Interviewer: The target is methylated-DNA--protein-cysteine methyltransferase, a DNA repair protein from Corynebacterium, and the binder is a nanobody of 122 residues.

The target sequence, possibly a single domain, is: MTPSFSGHAGAAPAVEELVALIPAGNVTTYGEVATVVGTGARYVGTVMRQSSGLPWWRVVRANGASHDADRARAHWQAEGIAFRGGRADLKRCGLDREDLRHLLAGQA

The starting binder is: QVQLQESGGGLVQPGGSLRLSCAASGFTVNDYHMSWVRQAPGEGREWVSRIFPGTDITYYADSVKGRFTIARDNVKNTLYLLMDSLKSDDTAVYYCARSEYDAGSRDSSDYWGQGTQVTVSS

Computed backbone of the complex, before any changes:
């Protein structure tokens, strides 16, 4: 019997692996990560909120908002991630699913 | 005003090399996803290469992987495409493009240069 990702519980290692590959100065969304991994965007958000060692500030909502805007802003400033009104500028520094798939493929 | 100007194209023999340049003005190249796209006579556009903002992370179409290198010079605000081991199939007009994030689309460039012709002929 092969364990499955029924619901989202088994996807955490894949989410963590992908998020760890996001380079400084870049962001993506919960939805793009979820699409690449094959899980739900809310679950990606849960993994980001519970993370202690991942660059969670590089994963934002579709409107650019972080789950912790004050802490994210400090990281965004340090990395040169453009932002306005507490929202990362996805148009400038956003990675889409094809960018993310490429980052994963480079790990092979 | 955002402008992109390509140069460095020309006629070259198979196996030869060229360096294309794309001088940008009106924006900082390092702040955007930048791409090279090419169009052969009578064909549609073919995406060639991309470089991520703020990093040296790059990737390539399978047709050029291992032969082409995209690079950025932040002092000159210029994008390059270093082309080695050129083949007749590489004959095309090459365009520099500034890409915007638009989930799932590679064609969401908001600015293009005028293009530079590369001709690979024996």
């Amino acid at each position: 019997m092969t364990p499955s990702f029924s619901g989202h519980a088994g996807a955490a290692p894949a989410v963590e692996e992908l998020v760890a590959l996001i380079p400084a100065g870049n962001v993506t969304t919960y939805g793009e990560v979820a699409t690449v991994v094959g899980t739900g965007a809310r679950y990606v958000g849960t993994v980001m909120r519970q993370s202690s060692g991942l660059p969670w500030w590089r994963v934002v909502r579709a409107n650019g908002a972080s789950h912790d805007a004050d802490r994210a802003r400090a990281h965004w400033q340090a990395e040169g991630i453009a932002f306005r009104g507490g929202r990362a500028d996805l148009k400038r520094c956003g990675l889409d699913r094809e960018d993310l798939r490429h980052l994963l493929a480079g790990q092979a | 005003q955002v402008q992109l100007q390509e140069s460095g194209g020309g006629l070259v023999q198979p196996g030869g090399s060229l360096r294309l340049s794309c001088a940008a003005s009106g924006f900082t190249v390092n702040d955007y996803h930048m791409s090279w796209v090419r169009q052969a006579p009578g064909e549609g556009r073919e995406w060639v290469s991309r470089i991520f903002p703020g990093t040296d992370i790059t990737y390539y179409a399978d047709s050029v992987k291992g032969r082409f290198t995209i690079a950025r010079d932040n002092v000159k605000n210029t994008l390059y495409l270093l082309m080695d081991s050129l083949k007749s199939d590489d004959t095309a007009v090459y365009y520099c493009a500034r890409s915007e994030y638009d989930a799932g689309s590679r064609d969401s460039s908001d600015y293009w240069g005028q293009g530079t012709q590369v001709t690979v002929s024996s």

Where on the target does it sit?

Designer: On a patch of helices and loops. Much of the site runs from L90 to L103, including basic K91 and R92, hydrophobic L95, and acidic D96, E98 and D99. The target's P23 to N26, T29, E32 and G80 to A82 complete it. Numbering is sequential along each chain, with no antibody scheme. Every structure, and every verdict on whether binding rises, falls or holds, is computed rather than measured.

Interviewer: Call the best design at any point the parent. Does the mutant with Y59F and Y101W outperform the starting parent at binding?

Designer: No, it is predicted to underperform badly. In the parent, Y59 hydrogen-bonds to the target's D99, while Y101 lies against the target's E32, L90, K91 and G94 to D96. Phenylalanine lacks the hydroxyl and tryptophan is bulkier, so either could do harm. The mutant has no reliable pose, and the two effects can't be separated.

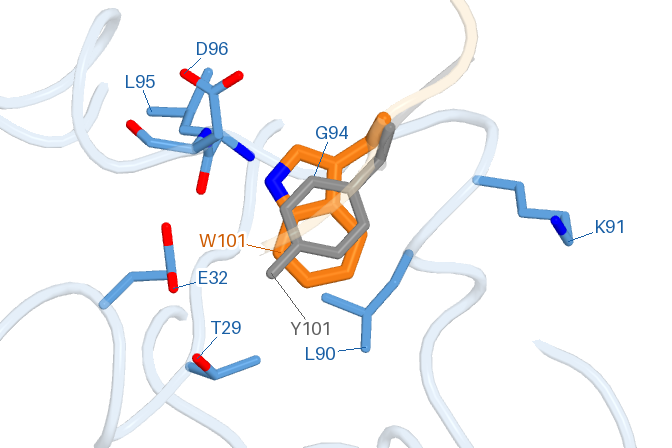
Y101W, with the old side chain in gray, the new one in orange, and target residues including E32, L90 and K91 in blue. These views use one predicted model apiece and draw its polar contacts as dashes; the text follows the consensus of the predictions, so the two can differ.

Interviewer: What is the expected outcome of F52L with E100I?

Designer: Likely much improved, and this becomes the parent. In CDR2, F52 touches the target's P23, L95, D99 and L103, whereas L52 keeps only L95. In CDR3, E100 just grazes the target's K91, but I100 rests against it, plausibly along the lysine's hydrocarbon stem. Elsewhere, Y101 gains a hydrogen bond to target E32, D31 stops packing against target R92, and P53 loses its backbone bond to target N26. Neither swap can take the credit alone.

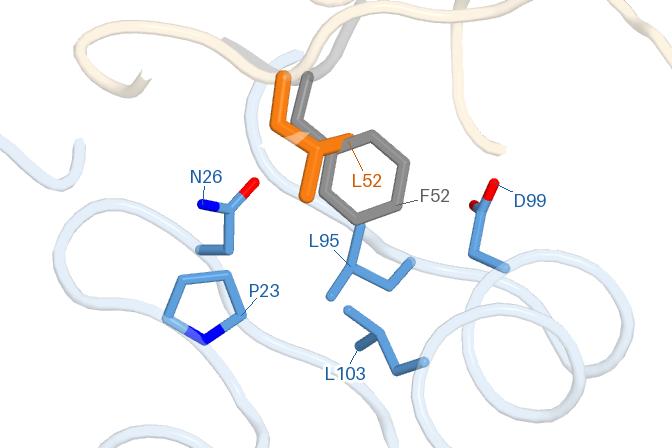
F52L beside the target's P23, N26, L95, D99 and L103.

Interviewer: Does L52I with I57L show enhanced affinity over that parent?

Designer: No, predicted affinity is diminished. L52 sits against the target's L95, while I52 only brushes it, along with P23 and N26. Position 57 contacts the target's P23 either way. Both swaps merely move a branch in the side chain, so shape probably matters here, though I can't say which is responsible.

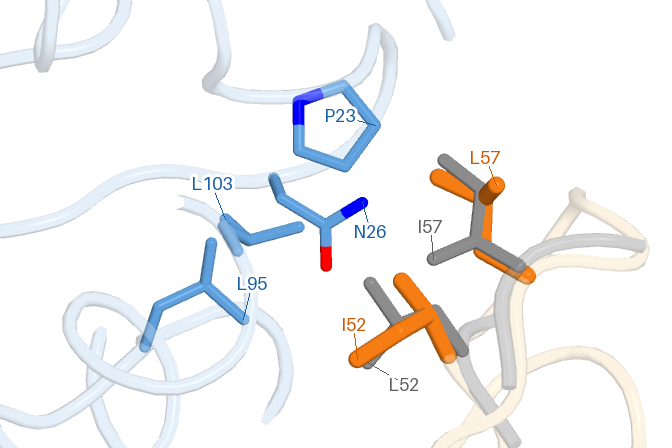
L52I and I57L with the target's P23, N26, L95 and L103.

Interviewer: If Y32L and Y59A go into the binder, is the complex more or less stable?

Designer: Far less stable in the model. The parent's Y32 leans on target R92, and its Y59 lies against target D99 and H102, hydrogen-bonding to the aspartate. Neither smaller replacement holds a lasting contact, and the binder adopts a different pose. Losing two aromatic supports together may explain the shift.

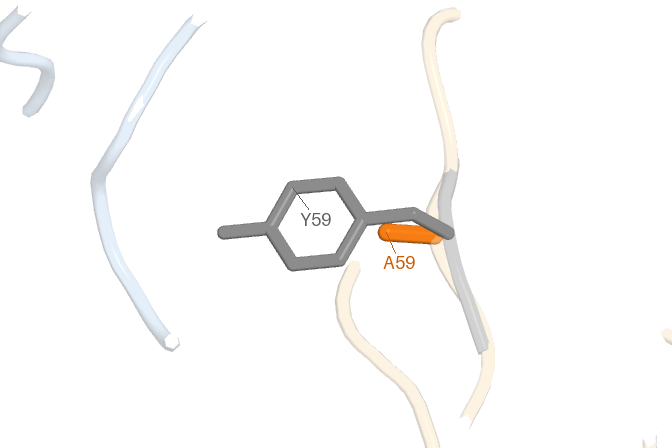
Y59A, with the parent laid onto the mutant's pose and no target residue near enough to draw.

Interviewer: Does R50Q outperform the parent?

Designer: No, its predicted binding is far worse. R50, in CDR2, forms a salt bridge with the target's D99. Glutamine is polar but shorter and uncharged, and the mutant can't be placed with confidence. That suggests the aspartate needs a positive partner reaching from this position.

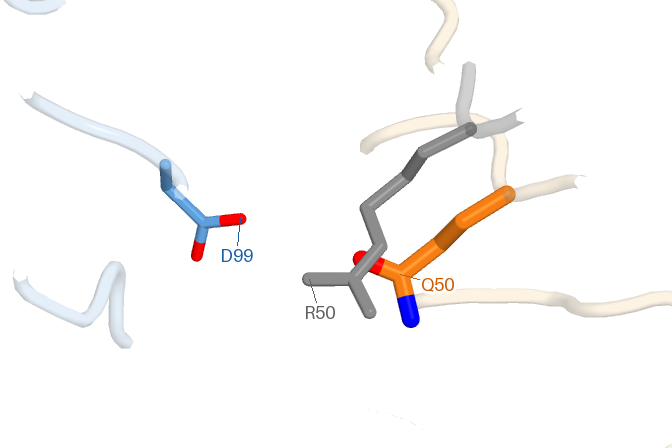
R50Q and the target's D99.

Interviewer: What should we expect from Y59H?

Designer: Binding is likely to be severely impaired. Y59 offers both a hydrogen bond to target D99 and a broad ring against D99 and H102. Histidine is aromatic and can hydrogen-bond too, but it may be too short to do both jobs. With no trustworthy pose for the mutant, that remains an inference.

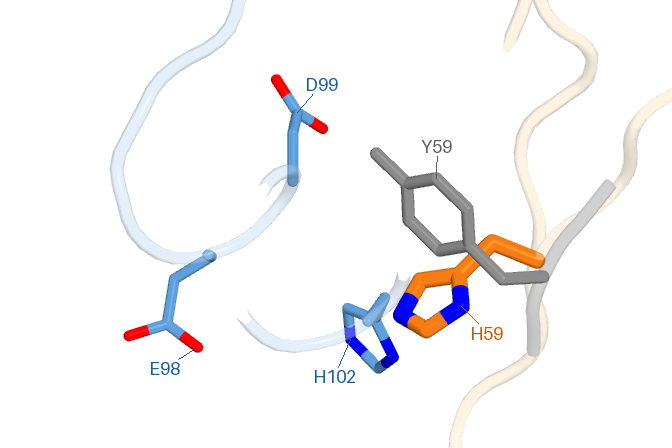
Y59H laid onto the parent's pose, with the target's E98, D99 and H102.

Interviewer: Does Y101L enhance affinity?

Designer: No, computed affinity is greatly diminished. The parent's Y101 nestles among the target's E32, L90, K91, G94, L95 and D96, with a hydrogen bond to E32 and a backbone-to-backbone bond with K91. The leucine mutant finds no convincing pose. Hydrophobicity alone seems a poor substitute for a flat ring with a polar tip.

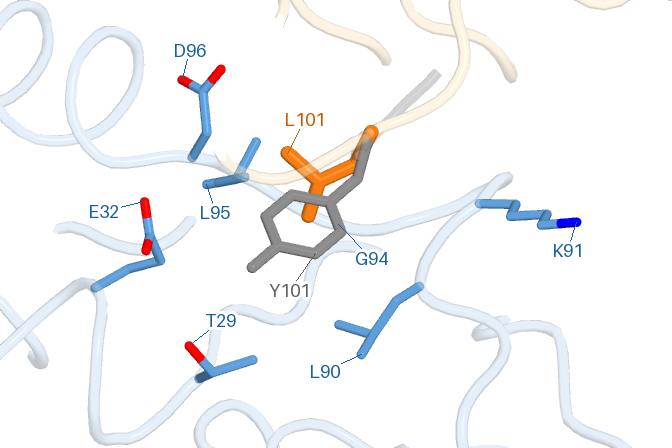
Y101L among target residues including E32, L90, K91 and L95.

Interviewer: With R50L, would the complex be more or less stable?

Designer: Much less stable, by prediction, and the pose is uncertain. Leucine can't form the salt bridge to target D99 and offers the carboxylate nothing polar. Since glutamine also fares badly, the likely common cause is the loss of arginine's charge and reach.

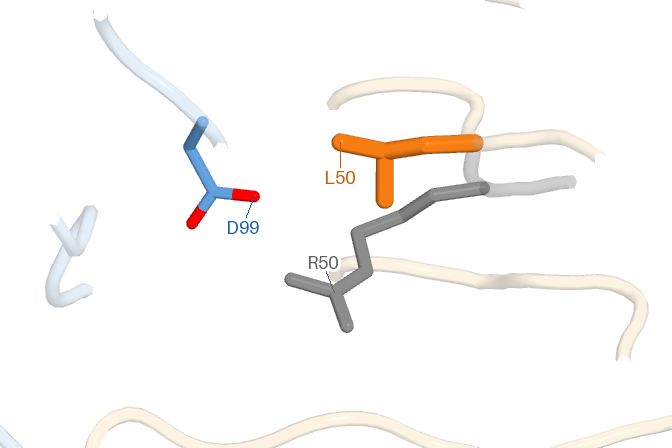
R50L and the target's D99.

Interviewer: Does I100Q outperform the parent?

Designer: No, it is predicted to fall far short. Glutamine still lies against the target's K91, as isoleucine does, but contacts change in CDR1. The binder's H33 gives up hydrogen bonds to target N26 and the R92 backbone, leaves C93, and bonds to the G94 backbone instead. A hydrophobic side chain at 100 may help seat the surrounding interface.

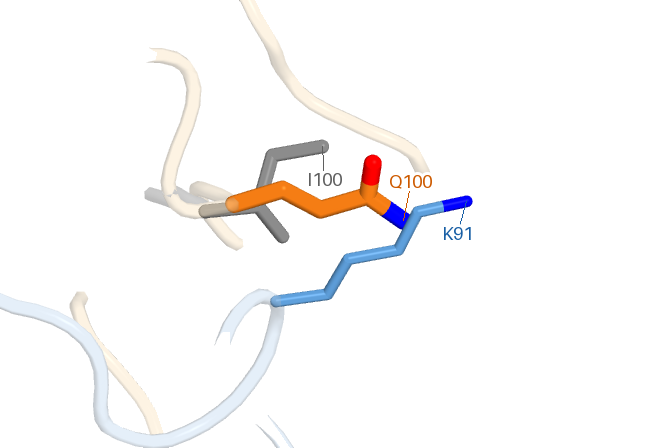
I100Q next to the target's K91.

Interviewer: What is the expected outcome of D110N?

Designer: Likely impaired, and by a lot. D110, in CDR3, only skims the target's K91, and asparagine makes no consistent contact. Y101 loses its hydrogen bond to target E32, although D31 and H33 gain contacts with target R92 and G94, respectively. So faint a direct contact hardly explains the drop. The negative charge might attract K91 or help shape the loop.

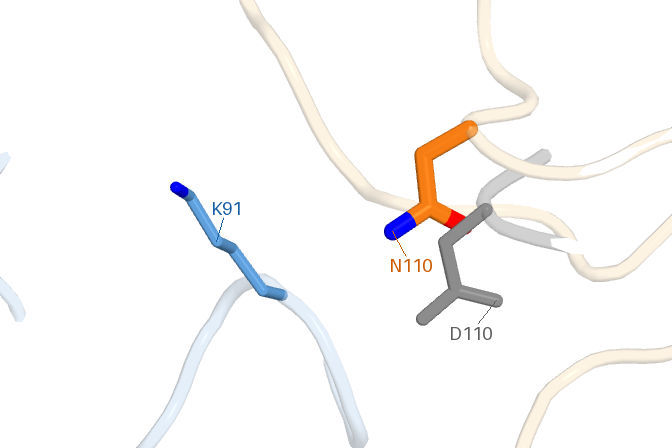
D110N with the target's K91.

Interviewer: Does D31Y show enhanced affinity?

Designer: No, modelled affinity is diminished. D31, in CDR1, makes a salt bridge with the target's R92. Tyrosine instead packs against that arginine and makes a backbone hydrogen bond to it, which apparently doesn't repay the lost charge pair.

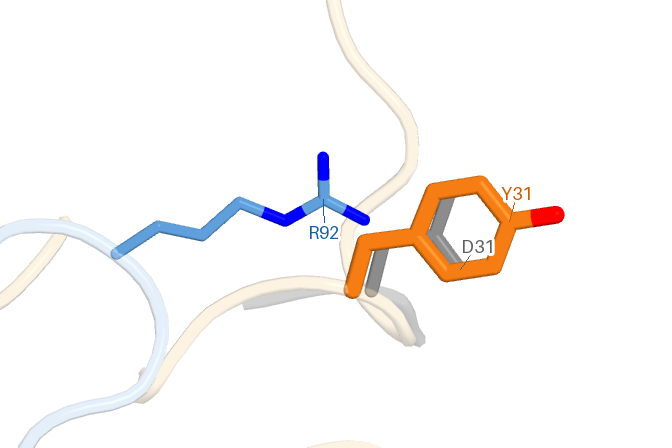
D31Y beside the target's R92.

Interviewer: Would Y32S make the complex more or less stable?

Designer: Far less stable, according to the prediction. The ring of Y32 gives the target's R92 a broad surface to rest on, whereas serine has no sustained contact. Both have a hydroxyl, so the missing ingredient is probably size and reach.

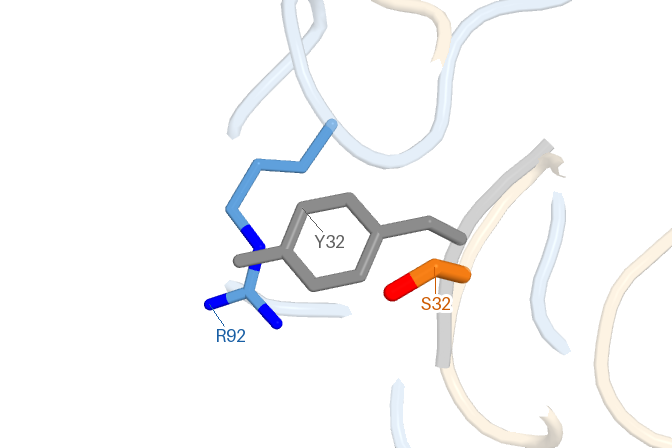
Y32S with the target's R92.

Interviewer: Does I100A outperform the parent?

Designer: No, it is expected to underperform by a wide margin. Alanine scarcely reaches the target's K91, against which isoleucine packs. As with glutamine, the binder's H33 trades its contacts with target N26, R92 and C93 for a bond to the G94 backbone. Taken together, the two mutants suggest that position 100 needs both bulk and hydrophobicity.

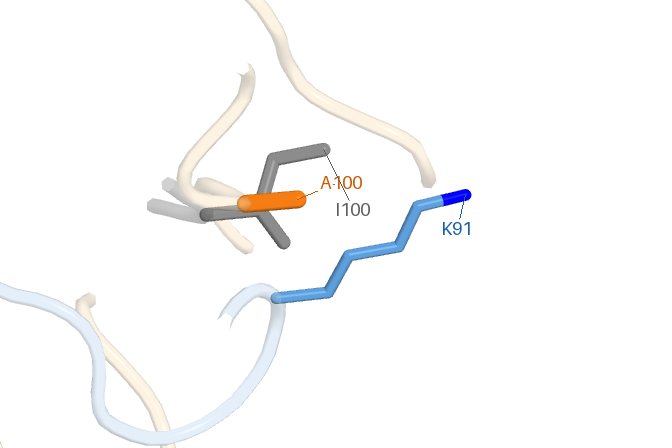
I100A and the target's K91.

Interviewer: How is Y101V expected to compare?

Designer: Likely heavily impaired, with no dependable pose. Valine is short and branched, so it is unlikely to cover the surface that tyrosine does around target L90 and L95, and its side chain can't hydrogen-bond to E32. That agrees with the leucine result.

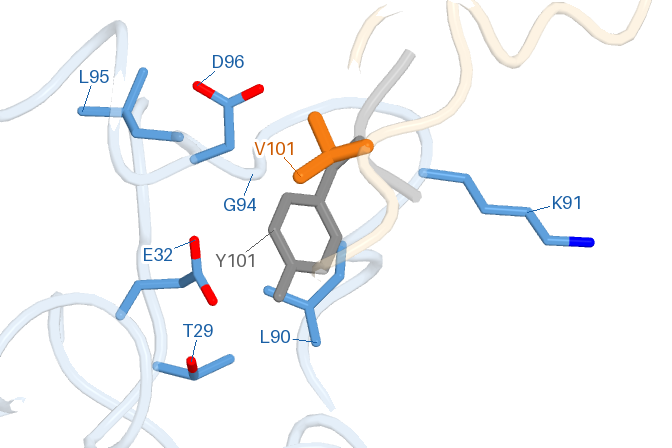
Y101V among target residues including E32, L90, G94 and L95.

Interviewer: Does H33K show enhanced affinity over the parent?

Designer: Yes, predicted affinity is enhanced, and the swap joins F52L and E100I in a new parent. H33 hydrogen-bonds to the target's N26 and R92 backbone and touches C93 and L95. Lysine exchanges those for a hydrogen bond to the G94 backbone and a salt bridge with D99. Meanwhile, the binder's P53 regains its backbone bond to target N26, and T55 meets target P23. A long, positive side chain appears well suited to reaching the acidic part of the site.

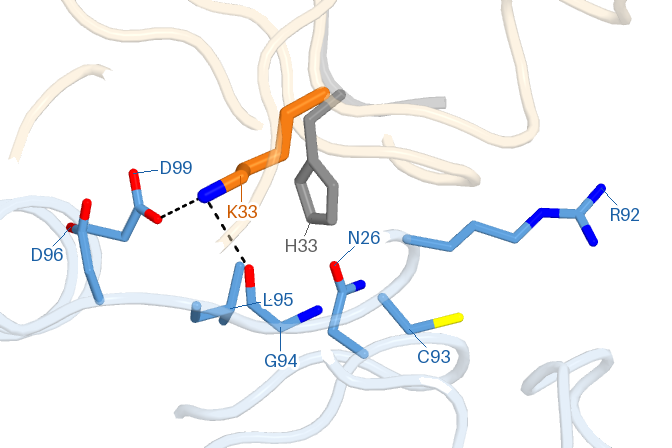
H33K with target residues including N26, R92, G94 and D99.

Interviewer: If P53R goes in, is the complex more or less stable?

Designer: More stable in the model, so this is now the parent. Proline contacts just the target's N26. Arginine keeps the backbone bond there, adds hydrogen bonds to the backbones of target G25 and G80, and lies along R92 and C93. It brings a positive charge close to R92, but the added bonds and packing seem to outweigh any repulsion.

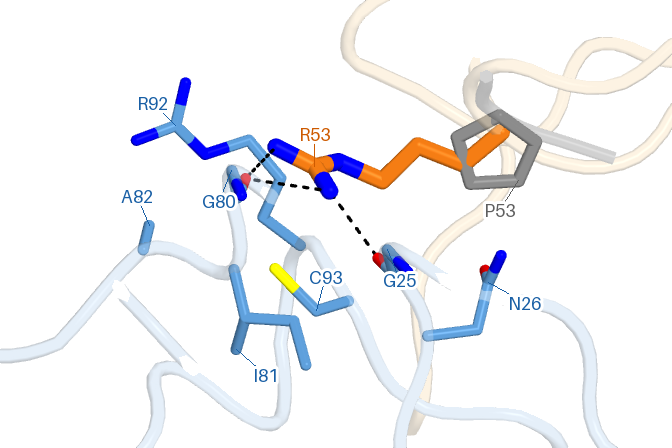
P53R with target residues including G25, N26, G80, R92 and C93.

Interviewer: Does M34L outperform that parent?

Designer: No, they are predicted to perform alike, so the parent stays. Neither residue at this CDR1 position keeps contact with the target, and exchanging one hydrophobic side chain for another presumably leaves the loop much as it is.

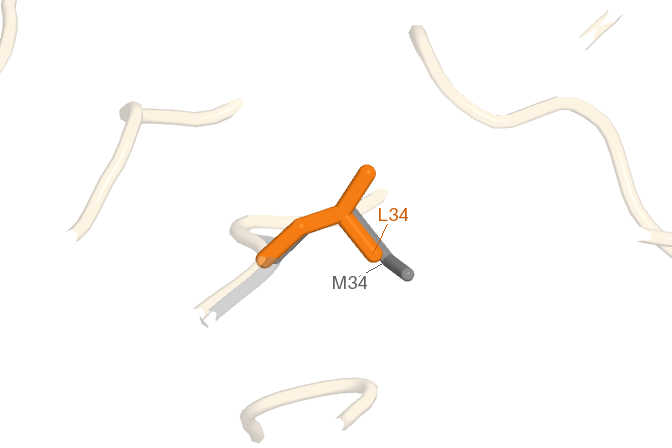
M34L, with no target residue close enough to show.

Interviewer: What is the expected outcome of S105T?

Designer: Likely comparable, and the swap isn't kept. Although it belongs to CDR3, position 105 has no lasting contact with the target as serine or threonine, so the extra methyl group appears to matter little.

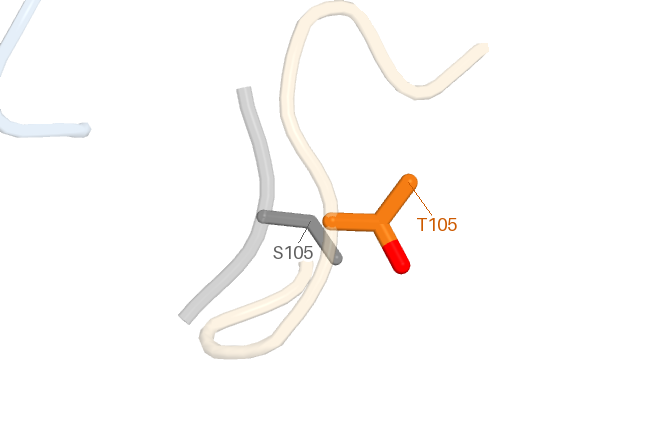
S105T, with no target residue within drawing range.

Interviewer: Does Y32R enhance affinity?

Designer: No, computed affinity is comparable, and the parent keeps tyrosine. Arginine still packs against the target's R92 despite their like charges, while the binder's R53 no longer holds its own charge close to R92. Arginine's length and flat end may supply the surface that serine lacks, though those swaps are made in different parents.

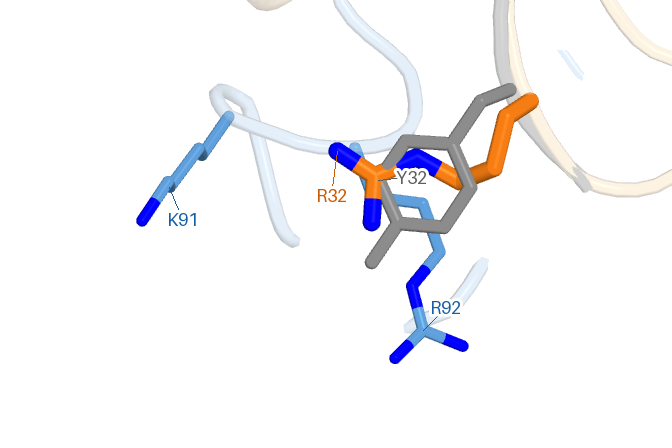
Y32R beside the target's K91 and R92.

Interviewer: Which design ranks highest overall?

Designer: The one carrying H33K, F52L, P53R and E100I. It is predicted to bind far better than the start, and its interface is modelled with confidence.

Its sequence is: QVQLQESGGGLVQPGGSLRLSCAASGFTVNDYKMSWVRQAPGEGREWVSRILRGTDITYYADSVKGRFTIARDNVKNTLYLLMDSLKSDDTAVYYCARSIYDAGSRDSSDYWGQGTQVTVSS

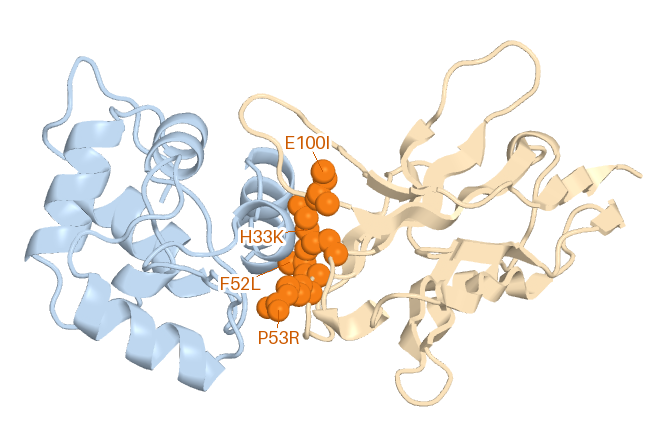
The whole final complex, with the target in pale blue, the binder in pale orange, and the side chains that differ from the start as orange spheres.

Interviewer: So what does this target want from a binder?

Designer: The predictions favor positive and hydrogen-bonding partners around its acidic patch. The binder's R50 and K33 form salt bridges with target D99, Y59 hydrogen-bonds to it while lying against H102, and the binder's R106 pairs with target E98. They also favor tyrosine at 101, packed near target L90 and L95 and bonded to E32, and arginine at 53, reaching the target's loop backbones.

Around the target's basic pair, the models prefer packing surface: a bulky hydrophobic residue at binder position 100 against K91, and a large side chain, tyrosine or arginine, at 32 against R92. The binder's L52 covers target L95, and its I57 covers target P23 and L103.

The predictions argue against neutralizing the binder's R50, D31 or D110, replacing the tyrosines at 59 and 101, putting a small residue at 32, or making 100 small or polar. Conservative swaps at 34 and 105, which make no steady contact, are expected to change little.